Antibody Recognition of a Cupin Domain: A Case Study in Single and Paired Substitutions

Target, a cupin from Bacteroidota: MESYELNEPGFFPFLIRDGWQVAKLNYIAEQHINNIQKIEVHQQTDEVFVLLKGSAVLIIADLQNEKPLFKIKSMQPLSVYNIPKGTWHNIAMEEGSEVLIVEKSNTHLHDVDYFELAPKDITNLKGEFFKS
Starting design, an antibody Fv of VH and VL, each chain numbered sequentially from 1: VH: QVQLTESGPGLVAPSQSLSITCTVSGFSLTSFAVHWVRQPPGKGLEWLVVIDESGSTSYNSALKSRLSISKDNSKSQVFLKMNSLQTDDTAMYYCARHNGLGYWGQGTTLTVSS VL: DIELTQSPATLSVTPGDSVSLSCRASQSIDKLLHWYQQKSHESPRLLIKYASTLASGIPSRFSGSGSGTDFTLSINSVETEDFGMYFCQQLYSEELTFGGGTKLEIK

In silico complex, binder last:
Amino acid sequence: MESYELNEPGFFPFLIRDGWQVAKLNYIAEQHINNIQKIEVHQQTDEVFVLLKGSAVLIIADLQNEKPLFKIKSMQPLSVYNIPKGTWHNIAMEEGSEVLIVEKSNTHLHDVDYFELAPKDITNLKGEFFKS
Amino acid sequence: QVQLTESGPGLVAPSQSLSITCTVSGFSLTSFAVHWVRQPPGKGLEWLVVIDESGSTSYNSALKSRLSISKDNSKSQVFLKMNSLQTDDTAMYYCARHNGLGYWGQGTTLTVSS
Amino acid sequence: DIELTQSPATLSVTPGDSVSLSCRASQSIDKLLHWYQQKSHESPRLLIKYASTLASGIPSRFSGSGSGTDFTLSINSVETEDFGMYFCQQLYSEELTFGGGTKLEIK
């Protein structure tokens, strides 16, 4: 039996096997809504998210002609969220939050593409996030 | 503006070690993976290694026993080391930022000769 | 280890011609293939992502197609700045590999 205590901030794929992996994402400042500068996509894997502690919001984007349209989903405790392959996304986290991630192994190394958000996209994302 | 700049020794004797540095600006090493790719004179491209945001790595299996990669996030630097150099390791060495390898440095030439 | 075979090795054309470059994978890689251009004494430049998506800033005369094992880069009406080397690269496996390249040269 193996157990893992993972307290370092950031993304850590702690269990990597043939065809699957489990990672922990602990709050890091880059994941705060005020610091999100990109969205990402995987072409070979779904990505499962589970909120373990604190608060987090899943960001989904429909990217057309380099123009992202955002949808926001506040994560609920005990709920499991699947991001299908080919879906642009990110996660906004509050300080102290912790998330478990399950996906195909080593996709964070080769099966990822990024779209860097322009200032107008960041304004639109924050508008959706805060709805004020 | 995204920039990557390689620096290395230029000329190294056979059996010695290569140590080259990729200095990046315009992005954080905690946000993007960086790759090393080499190109022998007049030949094609050969992928060597990647280091991701979290420090996880994957290596070209044919070269894994001789390669190591590390980084210093606070200095915005990625380090490549290759041991037991041979003359056929003579090449241009590039670092490139991940997402389709869309940003490349200018490369640094390594010549392995006695 | 996934091998990529590019053909032809050299393609000689006149500016204004339309051309197609081939990349064949040793196994199915779905659409997980990128195309790069490398001009003399320059770093590679990303042209096409995921077989058919133009990278940012790439002229529309470039296009890509294919899936599985057979992939094509097309240049509609070659311009003088297009001469150089073209490489395909697969991202299906953890070990990224490049094709051997096609040289596009002036006739």

Every structure and every binding effect described here is a computed estimate, not a measurement, and only experiments could confirm it.

1. The first trial makes the substitution His98Glu in CDR-H3 of VH. In the starting design, His98 packs against target residues His110 and Val112, and its side chain hydrogen-bonds to the backbone of Val112. The substitution is predicted to diminish binding, so the starting design remains the best design so far. Glu98 stays near Leu109, His110, Val112 and Tyr114 but makes only loose contact, and the hydrogen bond is gone. A likely reason is that a charged, non-aromatic side chain is a poor partner for a surface that includes the nonpolar Val112.

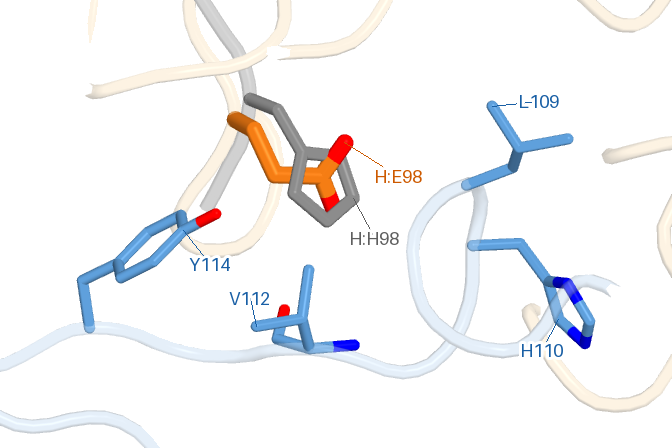
VH His98Glu near target residues Leu109, His110, Val112 and Tyr114, with the old side chain in gray, the new one in orange and the target in blue. Throughout, dashed lines are the polar contacts of just the one model drawn; the text follows the consensus of the predictions, so the two can differ.

2. Next comes Tyr92His in CDR-L3 of VL. Tyr92 reaches the target through its backbone, which hydrogen-bonds to Gln44. Predicted binding is about the same, and the starting design is kept. In the model, the side chain of His92 now hydrogen-bonds to Gln44 in place of the backbone. One polar contact replaces another, which may be why little changes.

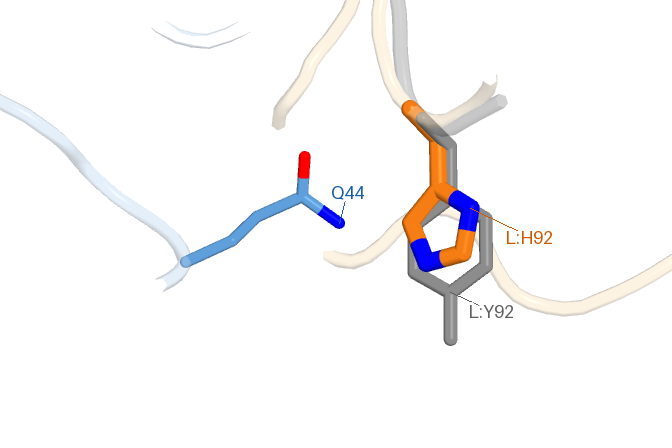
VL Tyr92His beside target residue Gln44.

3. This trial tests Ser54Asp in CDR-H2 of VH. Ser54 is a small residue packed against Phe11 of the target. The substitution is predicted to diminish binding by a large margin, and the starting design stays in place. The variant can no longer be placed on the target with confidence, so its new contacts cannot be read. A negative charge beside the nonpolar ring of Phe11 is a plausible cause.

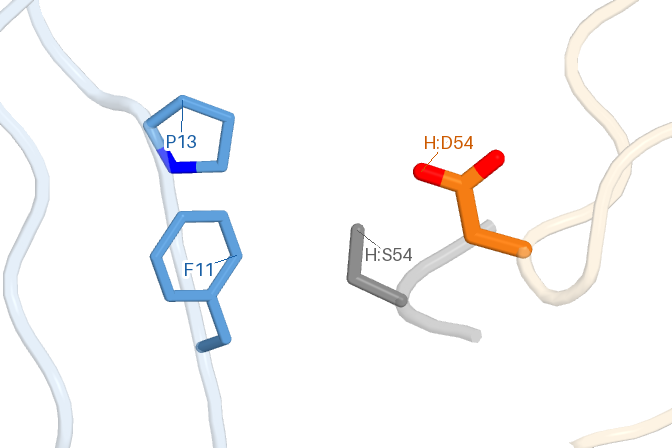
VH Ser54Asp near target residues Phe11 and Pro13.

4. The substitution here is Ser56Asp in CDR-L2 of VL, at the edge of the interface, where Ser56 only grazes Glu66 of the target. Predicted binding hardly moves, and the starting design is retained. Asp56 places a negative charge close to that of Glu66, which would normally be unfavorable. The contact is probably too slight for the repulsion to matter much.

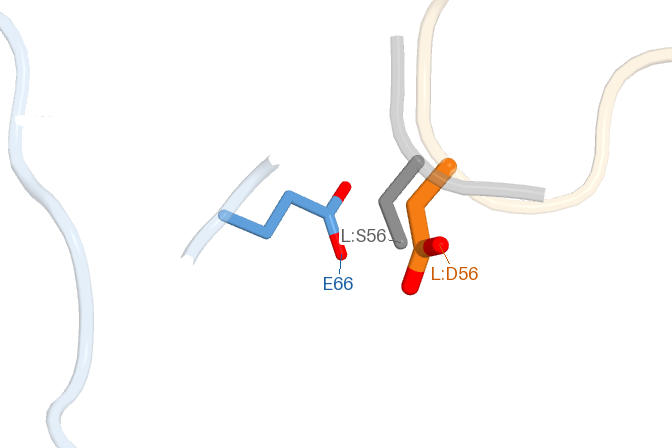
VL Ser56Asp close to target residue Glu66.

5. Ser93Ala, in CDR-L3 of VL, removes a hydroxyl group from a residue that sits loosely near His110 of the target. It is predicted to leave binding about where it was, so the starting design carries on. Ala93 keeps the same loose contact. Elsewhere, His98 of VH shifts its packing from His110 to Tyr114. Since Ser93 has no firm bond to lose, a neutral result is unsurprising.

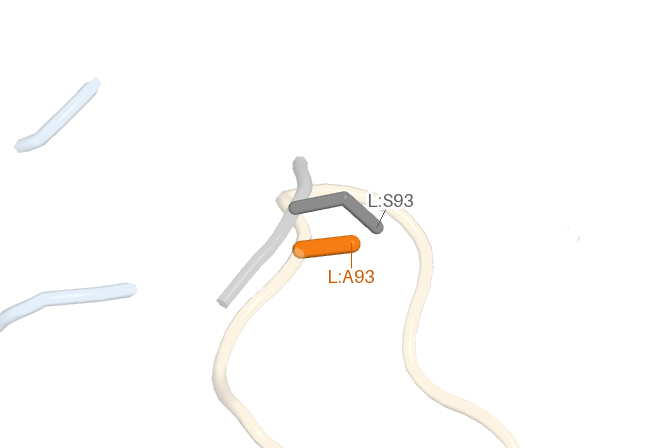
VL Ser93Ala, with no target residue close enough to be drawn.

6. In CDR-H1 of VH, Ala33Leu enlarges a side chain that has no steady contact with the target. The substitution is predicted to boost binding, and the variant becomes the best design so far. Leu33 now packs against Leu109, Val112 and Tyr114. The likely gain is nonpolar contact: a larger greasy side chain meets two aliphatic residues and an aromatic one that alanine is too short to engage.

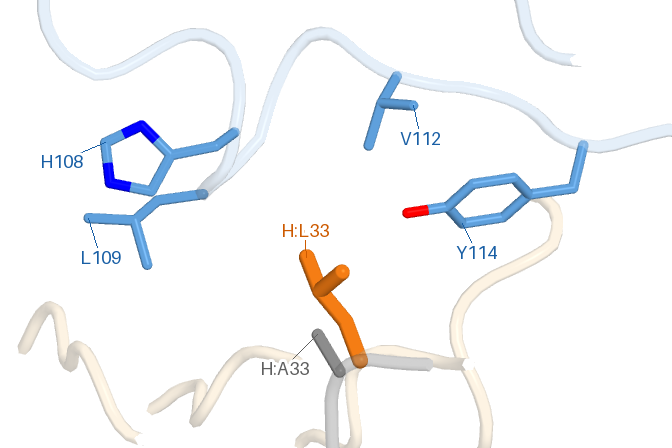
VH Ala33Leu among target residues His108, Leu109, Val112 and Tyr114.

7. With Leu33 of VH in place, the trial turns to Leu91Ile in CDR-L3 of VL. Leu91 lies loosely near Gln44 and His110 of the target. No clear change in binding is predicted, and the design from trial 6 remains the best design so far. Ile91 keeps the same loose contacts, although Leu33 of VH no longer packs on Tyr114. The two side chains are equal in size and similarly nonpolar, which fits the flat result.

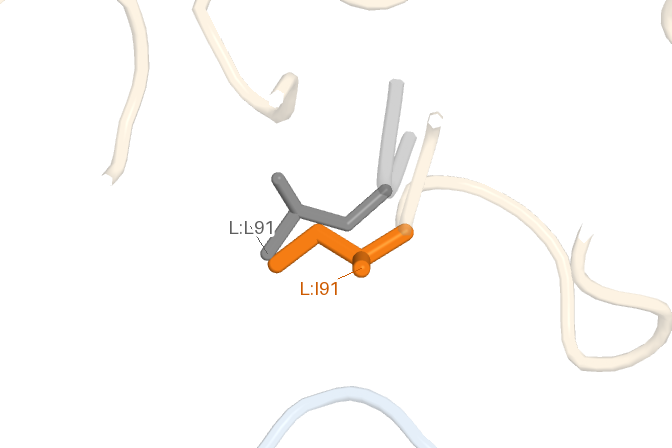
VL Leu91Ile, with no target residue close enough to be drawn.

8. Glu94Val is also in CDR-L3 of VL. Glu94 hydrogen-bonds to Asn106 of the target and packs against both Asn106 and His110. The substitution is predicted to improve binding, and it is carried forward. Val94 gives up the hydrogen bond but still packs on His110, while the backbone of Leu91 gains a hydrogen bond to His110. An uncharged, nonpolar side chain appears to suit this spot better than an acid, even at the price of a polar contact.

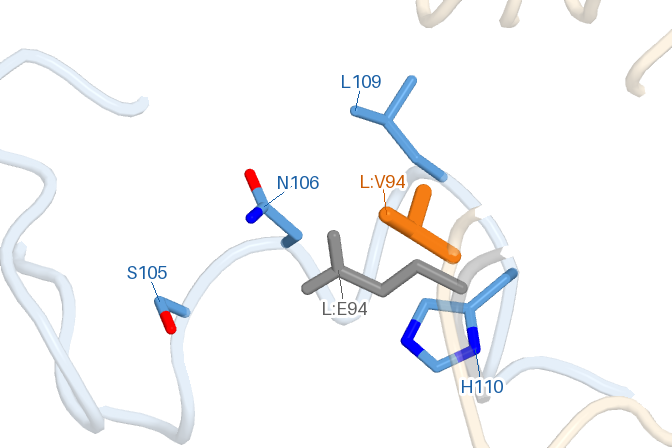
VL Glu94Val near target residues Ser105, Asn106, Leu109 and His110.

9. Asn99Tyr, in CDR-H3 of VH, replaces a compact polar residue with a large aromatic one. The side chain of Asn99 hydrogen-bonds to the backbone of Tyr114 of the target. Binding is predicted to fall sharply, and the design from trial 8 stays the best design so far. No reliable placement emerges for the variant, so its contacts remain unknown. Tyrosine is probably too bulky for a place that asparagine fills.

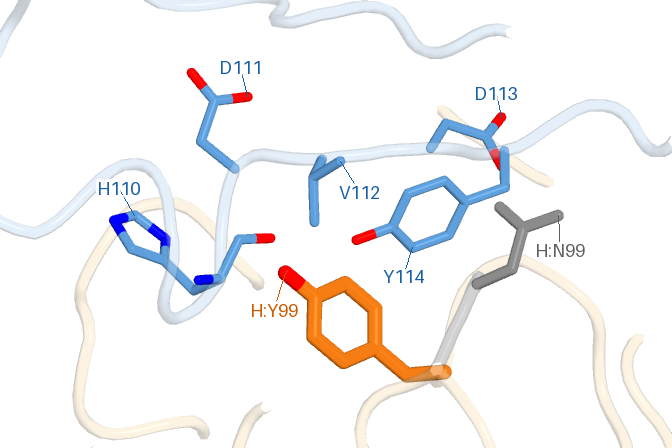
VH Asn99Tyr laid onto the earlier design's pose, near target residues His110 to Tyr114.

10. Two substitutions are made together: Ser56Asp in CDR-H2 of VH and Val94Asp in CDR-L3 of VL. Ser56 sits loosely by His108 and Leu109 of the target, while Val94 packs on His110. The pair is predicted to diminish binding and is not kept. Asp56 gains a hydrogen bond to His108, and Asp94 packs on Asn106 and His110. The trial cannot separate the two effects, but the return of an acid at VL position 94, where valine outperformed glutamate, is one plausible source of the loss.

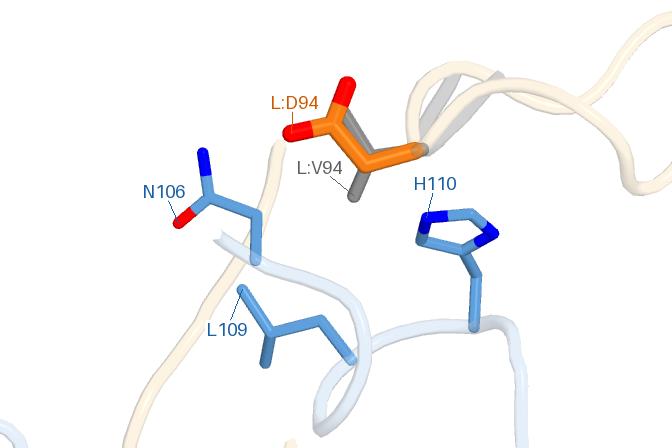
VL Val94Asp near target residues Asn106, Leu109 and His110.

11. Position 99 of VH is tested again, now with Asn99Gly. As before, Asn99 offers a side-chain hydrogen bond to the backbone of Tyr114. The predicted loss of binding is large, and the best design so far does not change. Gly99 merely lies near Asp113 and Tyr114, and Leu33 of VH loses its packing on Val112 and Tyr114. Glycine has no side chain with which to make the hydrogen bond, which probably accounts for part of the loss.

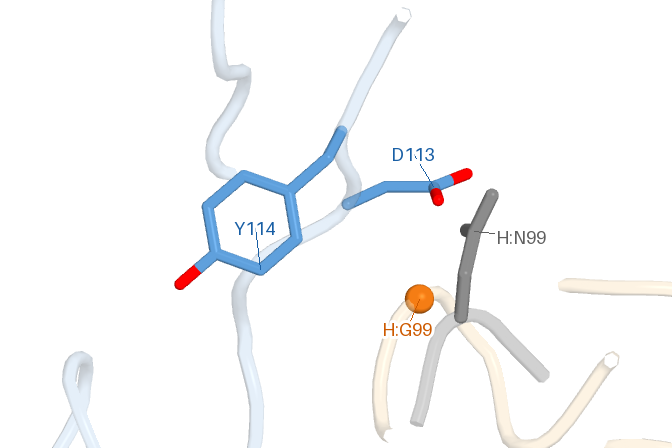
VH Asn99Gly near target residues Asp113 and Tyr114.

12. This trial pairs Leu33Phe in CDR-H1 with Val50Ala in CDR-H2, both in VH. Leu33 packs on Leu109, Val112 and Tyr114 of the target, and Val50 lies loosely against Leu109. Together the substitutions are predicted to diminish binding greatly, so both are dropped. The modelled complex is too uncertain to show new contacts. One side chain grows and the other shrinks, which may upset the nonpolar fit around Leu109, but the trial cannot say which change matters more.

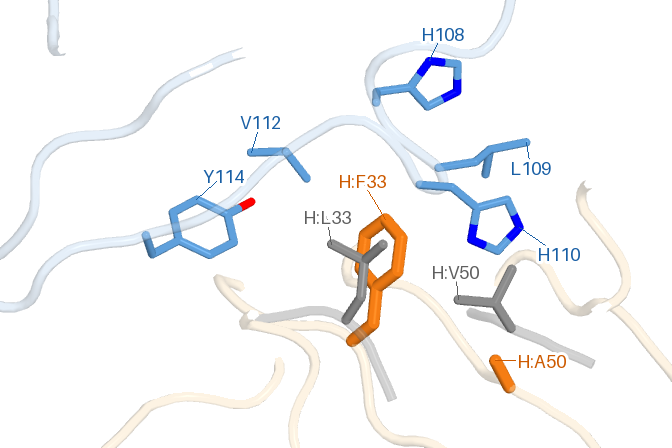
VH Leu33Phe and Val50Ala near target residues His108, Leu109, His110, Val112 and Tyr114.

13. In CDR-L2 of VL, Tyr50Met swaps an aromatic side chain for a flexible nonpolar one. Tyr50 packs on Gln43 and Asp113 of the target. Predicted binding drops by a wide margin, and Tyr50 stays. Met50 still packs on Gln43 but not on Asp113. Further off, VH loses Leu33's packing on Val112 and His98's hydrogen bond to the backbone of His110, while the backbone of VL Tyr92 gains one to His110. Methionine lacks the polar hydroxyl of tyrosine, perhaps a handicap beside the charged Asp113.

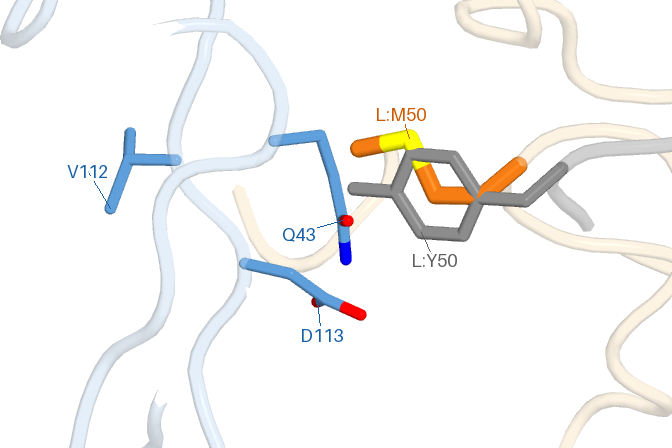
VL Tyr50Met near target residues Gln43, Val112 and Asp113.

14. Tyr50Phe, at the same VL position, keeps the aromatic ring and removes only the hydroxyl. The residue being replaced is again the Tyr50 that packs on Gln43 and Asp113. This too is predicted to diminish binding severely, and the best design so far stands. The variant has no dependable modelled position on the target. The result suggests that the ring alone is not enough and that the hydroxyl matters, although the listed contacts of Tyr50 show only packing.

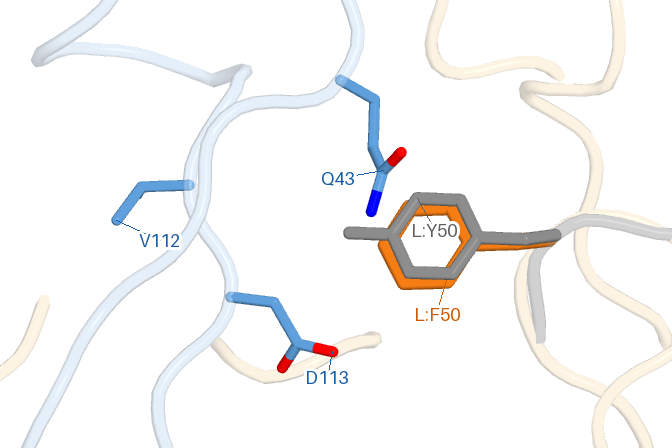
VL Tyr50Phe laid onto the earlier design's pose, near target residues Gln43, Val112 and Asp113.

15. His98Gly and Asn99Gly are combined in CDR-H3 of VH. His98 packs on His110 and Val112 and hydrogen-bonds to the backbone of both, and Asn99 hydrogen-bonds to the backbone of Tyr114. The pair is predicted to weaken binding, and neither glycine is adopted. Only loose contacts remain: Gly98 with Tyr114, and Gly99 with Val112, Asp113 and Tyr114. Losing two interacting side chains is a reasonable explanation, though the share of each is unresolved.

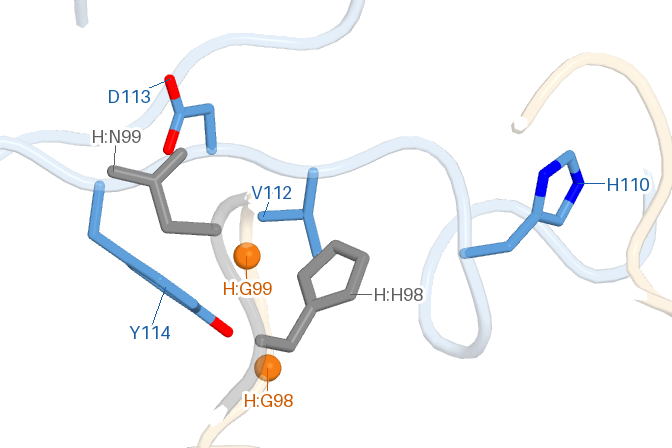
VH His98Gly and Asn99Gly near target residues His110, Val112, Asp113 and Tyr114.

16. Two VL substitutions are tried at once: Leu32Met in CDR-L1 and Ser56Asn in CDR-L2. Leu32 packs on Gln43 and Gln44 of the target, and Ser56 grazes Glu66. The pair is predicted to boost binding, and both are carried forward in the new best design so far. Met32 packs on the same two glutamines, and Asn56 still only skims Glu66. The contacts therefore do not explain the gain, nor can it be assigned to either substitution.

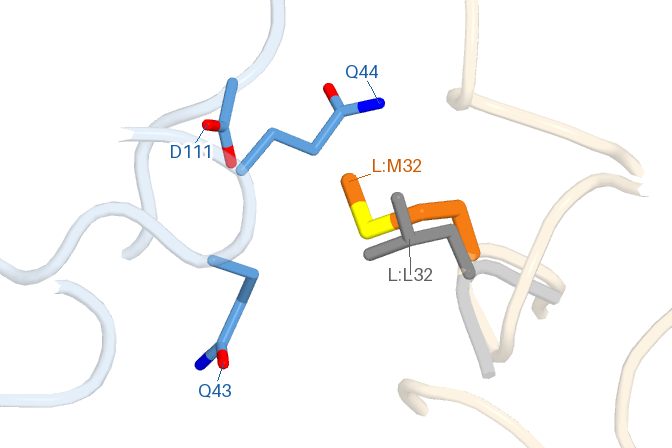
VL Leu32Met near target residues Gln43, Gln44 and Asp111.

17. Leu91Phe returns to CDR-L3 of VL, where the backbone of Leu91 hydrogen-bonds to His110 of the target. It is predicted to diminish binding strongly, and Leu91 is kept. Phe91 retains the backbone bond, and packing even appears elsewhere: VH Asn99 on Tyr114, VL Met32 on Asp111 and VL Tyr92 on Gln44. These contacts do not account for the loss. The larger aromatic side chain may simply fit poorly, since isoleucine, the same size as leucine, was tolerated.

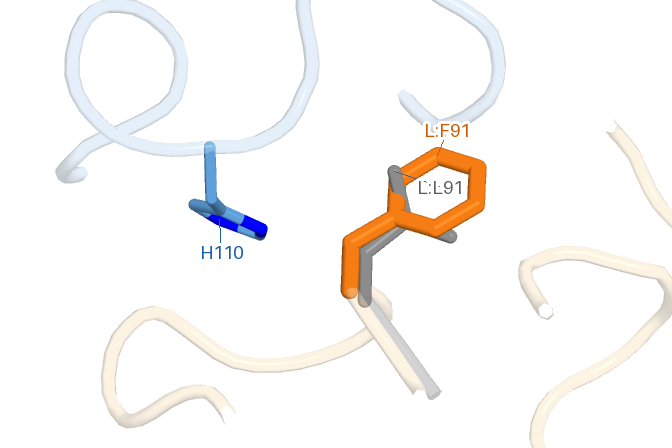
VL Leu91Phe near target residue His110.

The overall best is the design from trial 16, which carries Ala33Leu in VH and Leu32Met, Ser56Asn and Glu94Val in VL. Its predicted binding is far better than that of the starting design.

Final design: VH: QVQLTESGPGLVAPSQSLSITCTVSGFSLTSFLVHWVRQPPGKGLEWLVVIDESGSTSYNSALKSRLSISKDNSKSQVFLKMNSLQTDDTAMYYCARHNGLGYWGQGTTLTVSS VL: DIELTQSPATLSVTPGDSVSLSCRASQSIDKMLHWYQQKSHESPRLLIKYASTLANGIPSRFSGSGSGTDFTLSINSVETEDFGMYFCQQLYSVELTFGGGTKLEIK

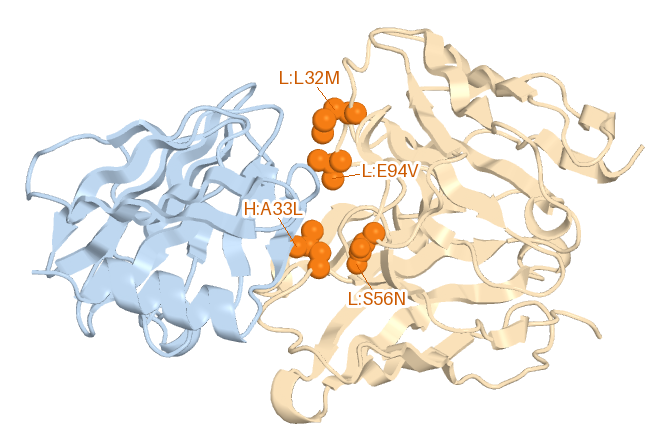
The whole final complex, with the target in pale blue, the binder in pale orange and the side chains that differ from the start as orange spheres.

What does this target want from a binder? The predictions favor a nonpolar centre framed by precise polar contacts. At VH position 33, leucine is favored over alanine because it reaches Leu109 and Val112; phenylalanine failed there, but only alongside Val50Ala. At VL position 94, valine is favored over glutamate, and aspartate did no better within a pair, so an acid is best avoided.

VH position 99 calls for asparagine: tyrosine and glycine are both predicted to cost a great deal. At VH position 98, histidine is favored over glutamate, and glycine also lost, though together with Asn99Gly. VL position 50 needs a complete tyrosine, with both ring and hydroxyl. VH position 54 should stay small and uncharged next to Phe11, as aspartate is strongly disfavored.

VL position 91 accepts leucine or isoleucine but not phenylalanine. VL positions 92 and 93 tolerate the changes tried, and so does position 56, where aspartate was neutral. Methionine at VL position 32 and asparagine at 56 are favored only as a pair.

Several untested contacts also run through the final model and are sensible to preserve: VH Arg97 with Glu116 and VL Lys49 with Asp113, both salt bridges, and the hydrogen bonds from VH Thr30 to Glu30 and from VH Glu53 to Tyr114.